# A minibinder against a Brachybacterium PRC-barrel protein

The surface covered by this binder, on a PRC-barrel domain-containing protein from Brachybacterium, was a hydrophobic patch built mostly from short helices and loops, with acidic side chains around it. All structures and binding outcomes described here were computed predictions, not measurements.

Target sequence: MTRRIPAPQHVLELSGATVHGSDGEHVGRVRDIYLHDATGELAAITVSVGRLRGRTVLLPAVAIAPGALTELFDTPSQALTLVVDAAAARAGAAPPDTAHADPQTLRMAARALGIEDAPV

Starting binder, 92 residues: SRAELEEVAEKMEKYFRRKGVEVSPELARRLRRIIGEMGVEDFERSMLEHGLVPLMRFLREARERGMSPEERSRRVLEMLEELYRGWRRRRQ

Co-folded model of the target and the binder:
Amino acid sequence: MTRRIPAPQHVLELSGATVHGSDGEHVGRVRDIYLHDATGELAAITVSVGRLRGRTVLLPAVAIAPGALTELFDTPSQALTLVVDAAAARAGAAPPDTAHADPQTLRMAARALGIEDAPV
Amino acid sequence: SRAELEEVAEKMEKYFRRKGVEVSPELARRLRRIIGEMGVEDFERSMLEHGLVPLMRFLREARERGMSPEERSRRVLEMLEELYRGWRRRRQ
Repeated sequence: MTRRIPAPQHVLELSGATVHGSDGEHVGRVRDIYLHDATGELAAITVSVGRLRGRTVLLPAVAIAPGALTELFDTPSQALTLVVDAAAARAGAAPPDTAHADPQTLRMAARALGIEDAPV
Repeated sequence: SRAELEEVAEKMEKYFRRKGVEVSPELARRLRRIIGEMGVEDFERSMLEHGLVPLMRFLREARERGMSPEERSRRVLEMLEELYRGWRRRRQ
């Protein structure tokens, strides 16, 4: 199970971080994060796409490029890069209406991006 | 490569210092050993998925509570060791 953490309550390094597709194109800014309940580990982020307040996409943690780690540590500007291009990200699934995203919701979000998770 | 390992380690140490963590010789040595044993790619993925948010939340709380740089260092080292142990378990 996961739990949504709204933007004012989550860690500063992720707050408002800019999100870019693998093609370098701007997607939006991080809004909320979802954490696994048992561990507090990152399960997903939500990203506000464009300036329209009703367009938010759910991006599972697997969608974030691992190299984004050094961008978060090295610079005062917070930025994340995705493993999919910006168009795919903008077409991603909407986050659920509830404070939780179950595993199927996260799997569907990955599938909407064209990503299939490898077996654990 | 060794150059990629050193780059990641140095960037993390700079980040730790910015967050008021003492970068002791022990922390510096063990960080590099962990990155070396896992490999840079596995370390970055593991940190992103398992370590990053807990670390950021801990460091925010440590600042808010006025935790000493030495205690922050000890706690960060414990978190890195747990990241390594978790990675080892997942490979088995």

Binder helix 1 lay against target T70, F73 and D74 and reached target E13. Binder helix 3 covered target I64, P66 and L69 and continued over L35, E41 and L42. Each variant was made from, and compared with, the best design so far, called the template.

## Helix 3 across the hydrophobic patch

The first variant combined R45->V and M47->N in helix 3. Binder R45 had hydrogen-bonded to the backbone of target I64 and rested on P66, while binder M47 had touched target L69. With these mutations in place, the binder was predicted to bind far worse. No reliable bound arrangement emerged. Valine cannot make a side-chain hydrogen bond and asparagine is a poor partner for leucine, so either mutation could have been responsible.

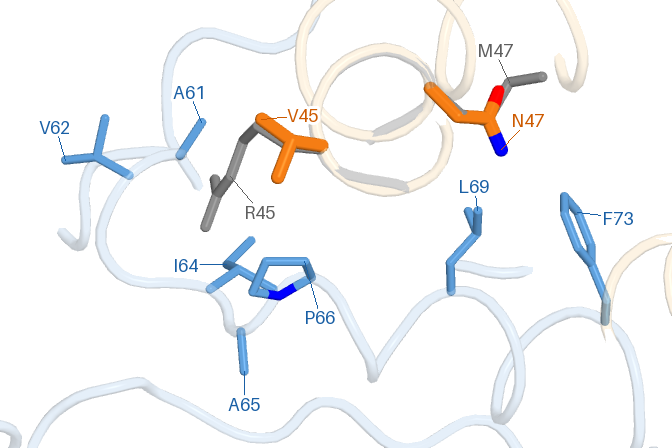
Binder R45->V and M47->N laid onto the template's pose near target I64, P66 and L69, with old side chains gray, new ones orange and target residues blue. Dashes in these pictures mark polar contacts in a single prediction; the text follows the consensus of the predictions, so the two can differ.

R57->W replaced a helix 3 arginine that sat close to another positive charge, target R3. With tryptophan there, the binder appeared to roughly match the template in predicted binding, and the template was kept. The new ring lay against target V11. Trading a likely repulsion for this nonpolar contact was apparently not enough to matter.

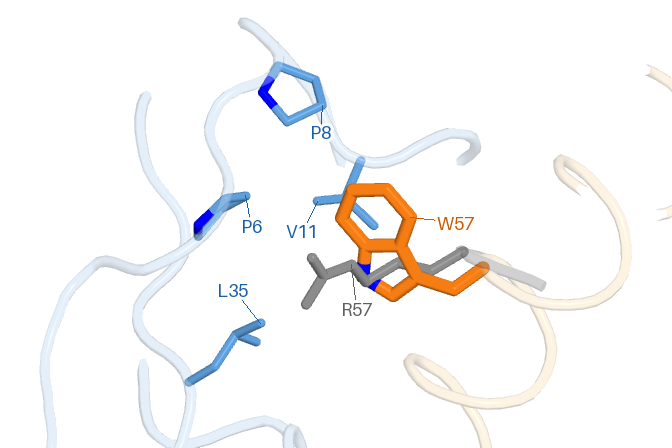
Binder R57->W beside target P6, P8, V11 and L35.

M12->I and L48->T altered binder residues that had touched target F73 and I64, respectively. The pair made the binder bind worse in the prediction. Both contacts survived, and binder T48 added a hydrogen bond to the backbone of target P66. Binder P54 and R60 also reached target G40 and Q9, but binder E44 left target L69 and binder R45 lost its backbone hydrogen bond. The shorter, beta-branched side chains may have seated the helices less well.

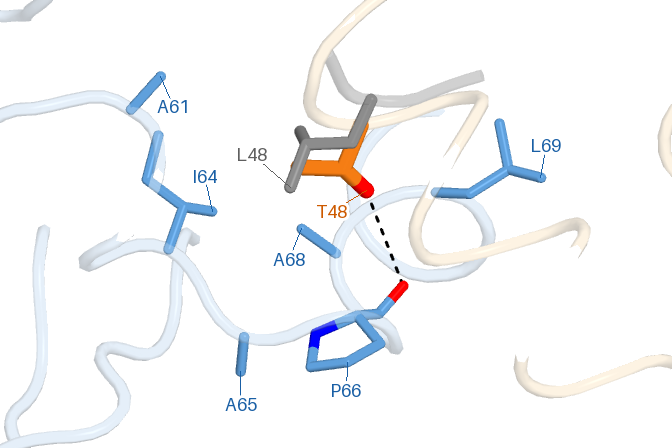
Binder L48->T among target I64, P66 and L69.

## Around target T70 and F73

The next mutation was K11->Y, in helix 1, where the lysine had lain along target T70 and D74. The computed outcome for binding was a large decline. The binder could no longer be placed with confidence, perhaps because a rigid ring could not follow a surface that had suited a flexible, positively charged chain.

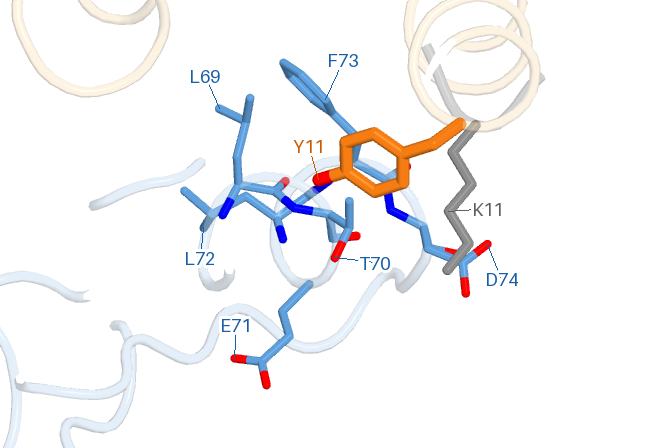
Binder K11->Y superimposed on the template's pose, near target T70, F73 and D74.

Under evaluation next was L52->Y, at a helix 3 leucine nestled against target L69 and F73. The result was predicted to be a far looser binder than the template, with no dependable complex. This hydrophobic spot probably lacked room for the larger ring, or a partner for its hydroxyl.

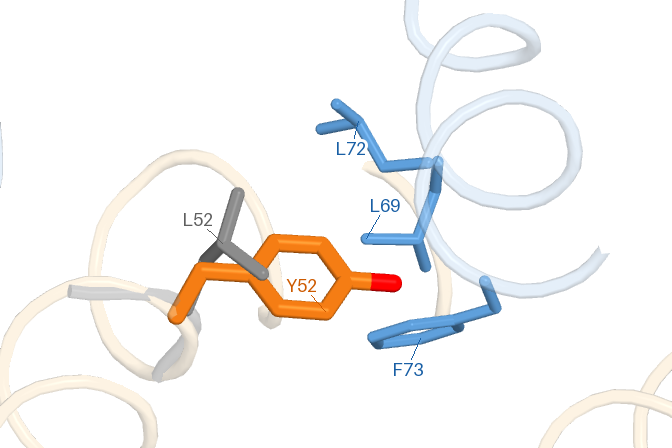
Binder L52->Y laid onto the template's pose beside target L69, L72 and F73.

## Target P66 and the flanks of the patch

E44->N and R57->M came together in helix 3. Binder E44 had leaned on target P66 and L69, and binder R57 had been near target R3. With both mutations in place, the binder was expected to bind better, and this variant became the template. Binder N44 kept the glutamate's contacts, while M57 touched target V11 and L35. Removing charge beside nonpolar surface plausibly helped, although neither mutation could be credited alone, and losing R57 had not sufficed with tryptophan.

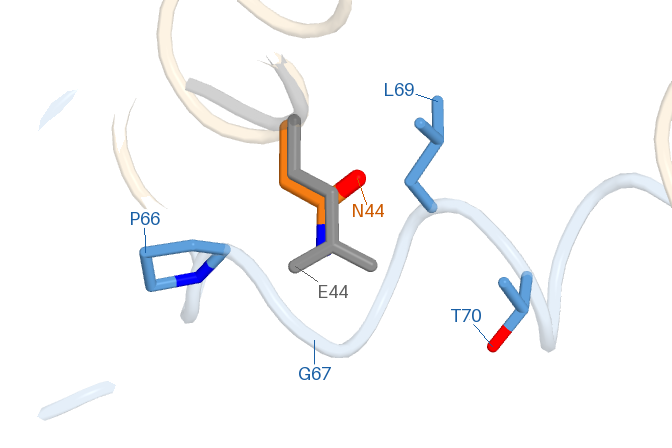
Binder E44->N next to target P66, G67, L69 and T70.

The following variant carried E41->L and R45->W. The binder's own E41 had only grazed target P66, whereas its R45 had rested on that proline and hydrogen-bonded to the backbone of target A61 and I64. So modified, the binder appeared to fall far short of the template in modelled binding. Its position on the target was uncertain. Losing arginine's reach to the backbone was a plausible cause, though the leucine may have contributed.

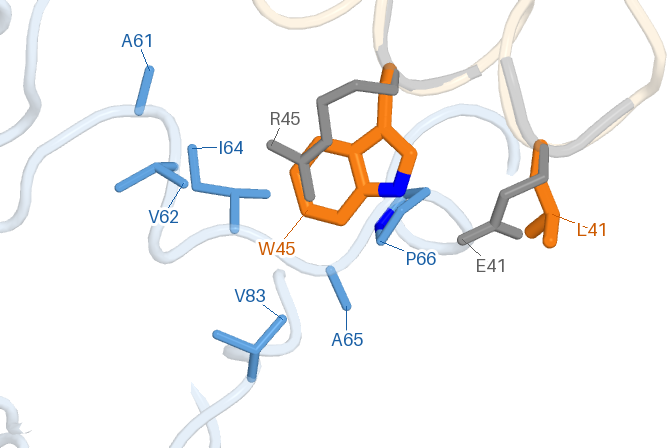
Binder R45->W and E41->L overlaid on the template's pose near target A61, I64 and P66.

R18->N shortened a helix 1 side chain that had hydrogen-bonded to the backbone of target F73, and N44->K replaced the asparagine over target P66 and L69. Together they made predicted binding far worse. No convincing complex formed. Asparagine may have been too short to reach the backbone, and lysine brought charge back beside nonpolar surface.

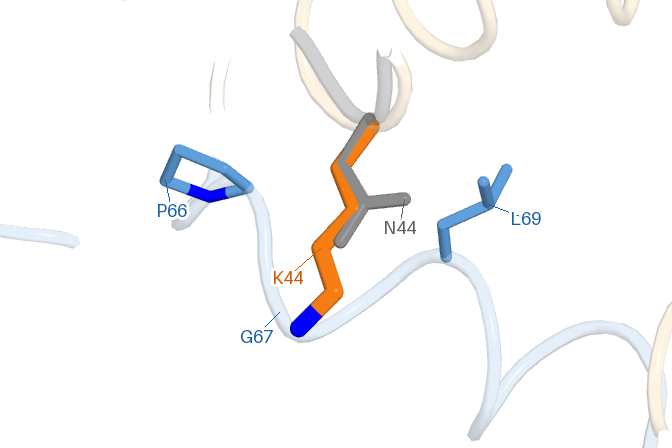
Binder N44->K laid onto the template's pose by target P66, G67 and L69.

Another paired change was made, K19->Y with R45->M. Binder K19 had formed a salt bridge with target E13, and binder R45 had held the target backbone at A61 and I64 while touching P66. The predicted outcome was a steep decline, with no well-defined placement. Each mutation removed a positive group with a specific partner, so either loss might explain it.

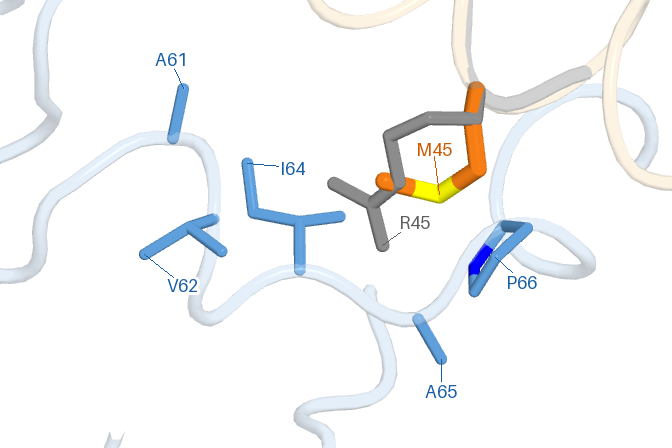
Binder R45->M superimposed on the template's pose near target A61, I64 and P66.

L48->K was evaluated alone, at a helix 3 leucine surrounded by target I64, P66 and L69. The variant was computed to be a much looser binder than the template and found no trustworthy fit. Burying a charge among these nonpolar side chains would probably strip it of water without compensation.

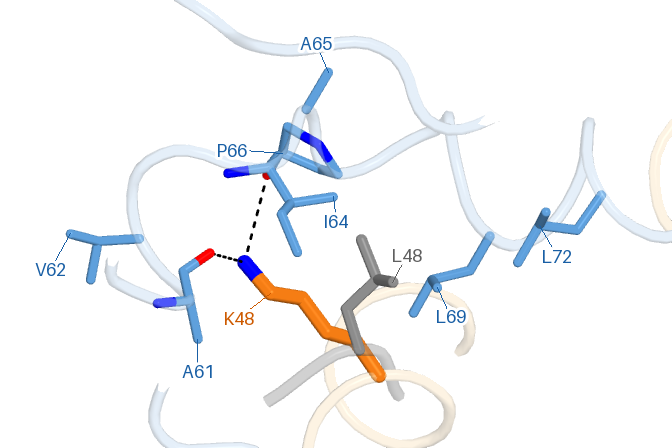
Binder L48->K among target I64, P66, L69 and L72.

## The acidic rim

Y15->F removed the hydroxyl from a helix 1 tyrosine that had hydrogen-bonded to target E13 and lain against both E13 and F73. With phenylalanine in place, the binder was predicted to bind worse. The ring still met target F73 but no longer engaged E13, and binder R60 lost a hydrogen bond to the backbone of target H10. The hydroxyl therefore seemed to be a useful link to the acidic rim.

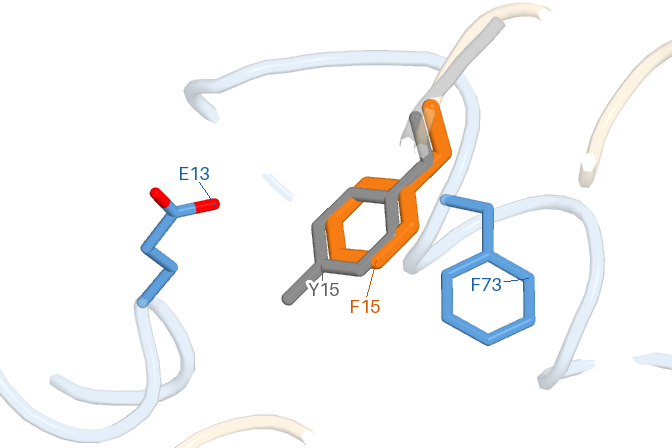
Binder Y15->F with target E13 and F73.

K11->R was paired with P54->L. In this template, binder K11 touched target T70 and formed a salt bridge with D74, while binder P54 sat against target E41. Carrying both mutations, the binder appeared to underperform the template by a wide margin in the prediction. Its docking was unresolved. Arginine preserved the charge, so its bulkier tip, or the loss of proline's compact shape and backbone constraint, may have been at fault.

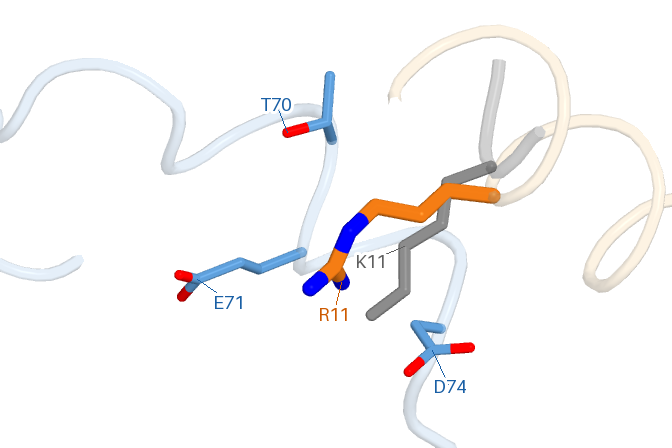
Binder K11->R near target T70, E71 and D74.

## Beside target V62

E49->M replaced a helix 3 glutamate that had made only glancing contact with target E41, L42 and V62. The mutation made the binder bind better, as modelled, and was carried forward. Binder M49 settled against target A61, V62 and the terminal V120. Binder R90, in helix 4, also touched V120 and hydrogen-bonded to its backbone, while binder K11 lost its salt bridge to target D74. Methionine probably covered nonpolar surface that glutamate had used poorly, and it removed a negative charge near target E41.

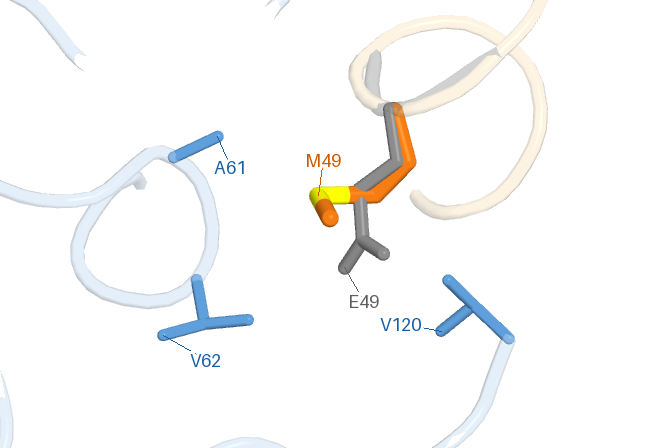
Binder E49->M with target A61, V62 and V120.

## Along the target helix from P66 to D74

A single change followed, M12->N, where the helix 1 methionine had lain against target F73. The expected outcome for binding was a decline. Asparagine still touched F73, and binder K11 and K14 gained contacts with target D74, including a salt bridge from K14. However, binder R18 lost a hydrogen bond to target T75, and binder N44 left target L69. As the earlier isoleucine variant had hinted, the aromatic ring may prefer a long, flexible, nonpolar neighbor.

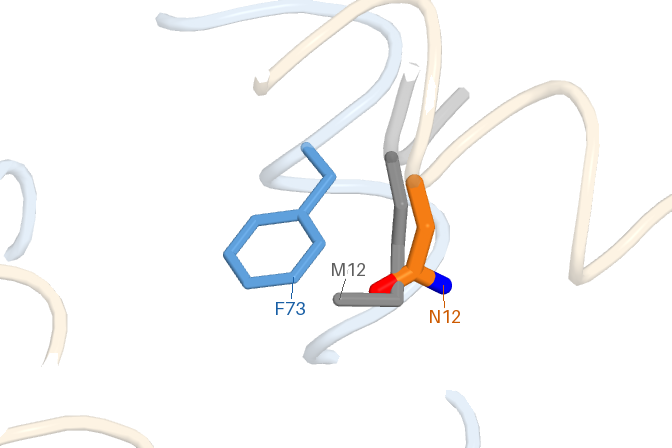
Binder M12->N beside target F73.

Next to be evaluated was N44->R, at the binder position over target P66 and L69. The result was a looser predicted binder than the template. Arginine touched the same residues, so the contacts did not explain the drop, although a charge may be unwelcome there.

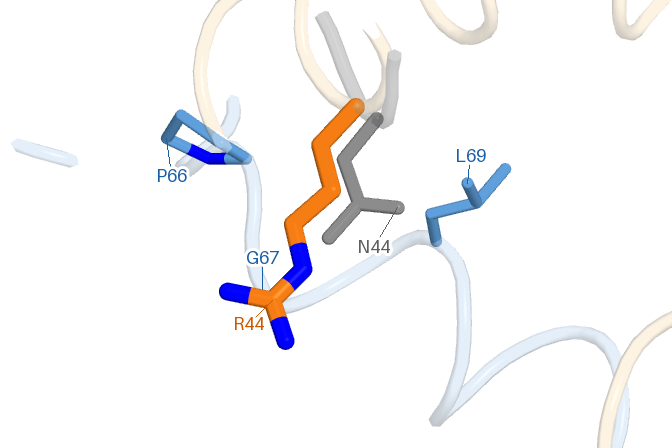
Binder N44->R near target P66, G67 and L69.

K11->H and R90->V altered the binder lysine on target T70 and the binder arginine holding target V120. With these in place, the binder was computed to bind worse. Binder H11 touched target T70 and D74, but V90 had no lasting partner, and binder R18 lost its bond to target T75. The cost could have come from histidine's weaker charge, the lost helix 4 contact, or both.

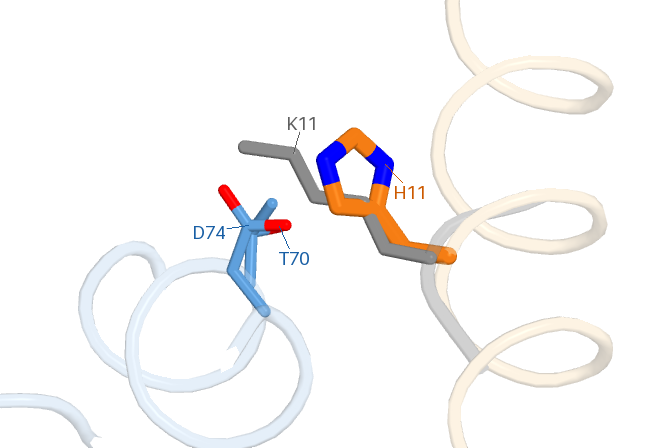
Binder K11->H with target T70 and D74.

R18->H came with L48->F. Binder R18 had hydrogen-bonded to target T75 and the backbone of F73, and binder L48 had rested on target I64. With this pair, the binder appeared to trail far behind the template in predicted binding. Binder H18 made no consistent contact, while F48 reached target L42, I64, L72 and L80. Wider contact did not guarantee a better fit: the ring may have crowded the patch, or the lost hydrogen bonds may have outweighed it.

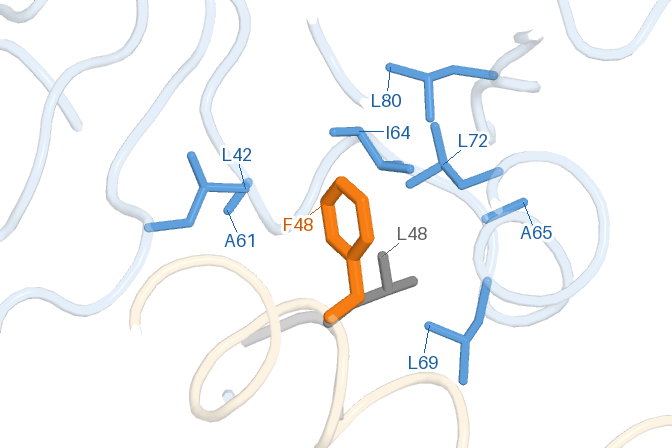
Binder L48->F among target L42, I64, L72 and L80.

N44->I and H50->W both fell in helix 3, where the asparagine had covered target P66 and L69 and the histidine had touched and hydrogen-bonded to target E41. They made modelled binding far worse, leaving no credible bound position. Tryptophan may have disrupted the pairing with target E41, or beta-branched isoleucine may have fitted poorly.

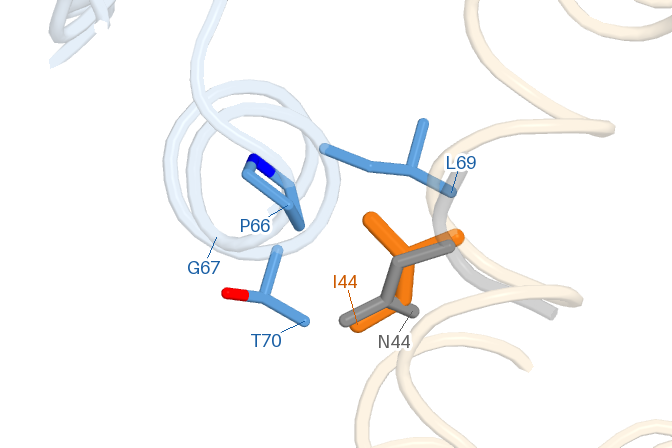
Binder N44->I overlaid on the template's pose near target P66, L69 and T70.

The binder was then given N44->L and R60->Q. Its N44 had sat on target P66 and L69, and its R60 had only brushed target Q9 and H10. The predicted outcome was an improvement, and both mutations were kept. Binder L44 retained the same partners, and Q60 lightly met target L12. Elsewhere, binder L48 gained contact with target L69, and binder K14 formed a salt bridge with target D74. Leucine favors helices and plausibly suited this nonpolar surface, but its effect was not separated from glutamine's.

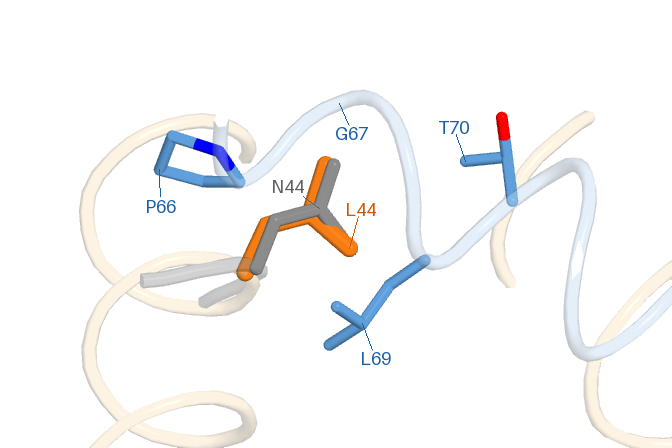
Binder N44->L beside target P66, G67, L69 and T70.

## The whole interface

That variant was the best overall, differing from the start by E44->L, E49->M, R57->M and R60->Q. It was predicted to bind far better than the starting design, with a confidently modelled interface.

Final binder: SRAELEEVAEKMEKYFRRKGVEVSPELARRLRRIIGEMGVEDFLRSMLMHGLVPLMMFLQEARERGMSPEERSRRVLEMLEELYRGWRRRRQ

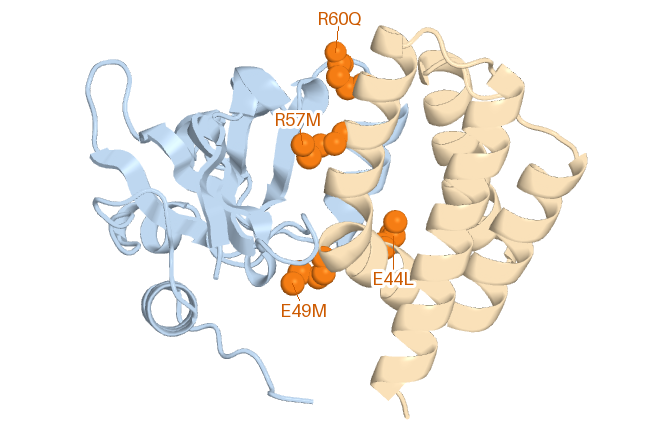
The final complex, with the target pale blue, the binder pale orange and the side chains that differ from the start as orange spheres.

The predictions favored aliphatic side chains and methionines over the hydrophobic patch. Binder L44, M47, L48 and L52 gathered around target L69, and binder M12 met target F73. Binder M49 covered target A61 and V62, binder V53 covered target L35 and L42, and binder M56 and M57 reached target V11. Among the retained mutations, only E49->M was shown to help on its own.

Around the rim, the predictions favored polar partners: binder Y15 and K19 for target E13, binder H50 for target E41, binder K11 and K14 near target D74, and binder R18 for the backbone of target F73. Binder R45 and P54 also seemed worth keeping, although, like R18, K19 and H50, they were only ever changed alongside another residue.

The predictions argued against charge at binder positions 44, 48 and 49, tyrosine at 11 or 52, a short polar residue at 12, and removal of the hydroxyl at 15. Overall, they favored extending nonpolar coverage with moderately sized side chains while preserving the hydrogen bonds and salt bridges at its edges.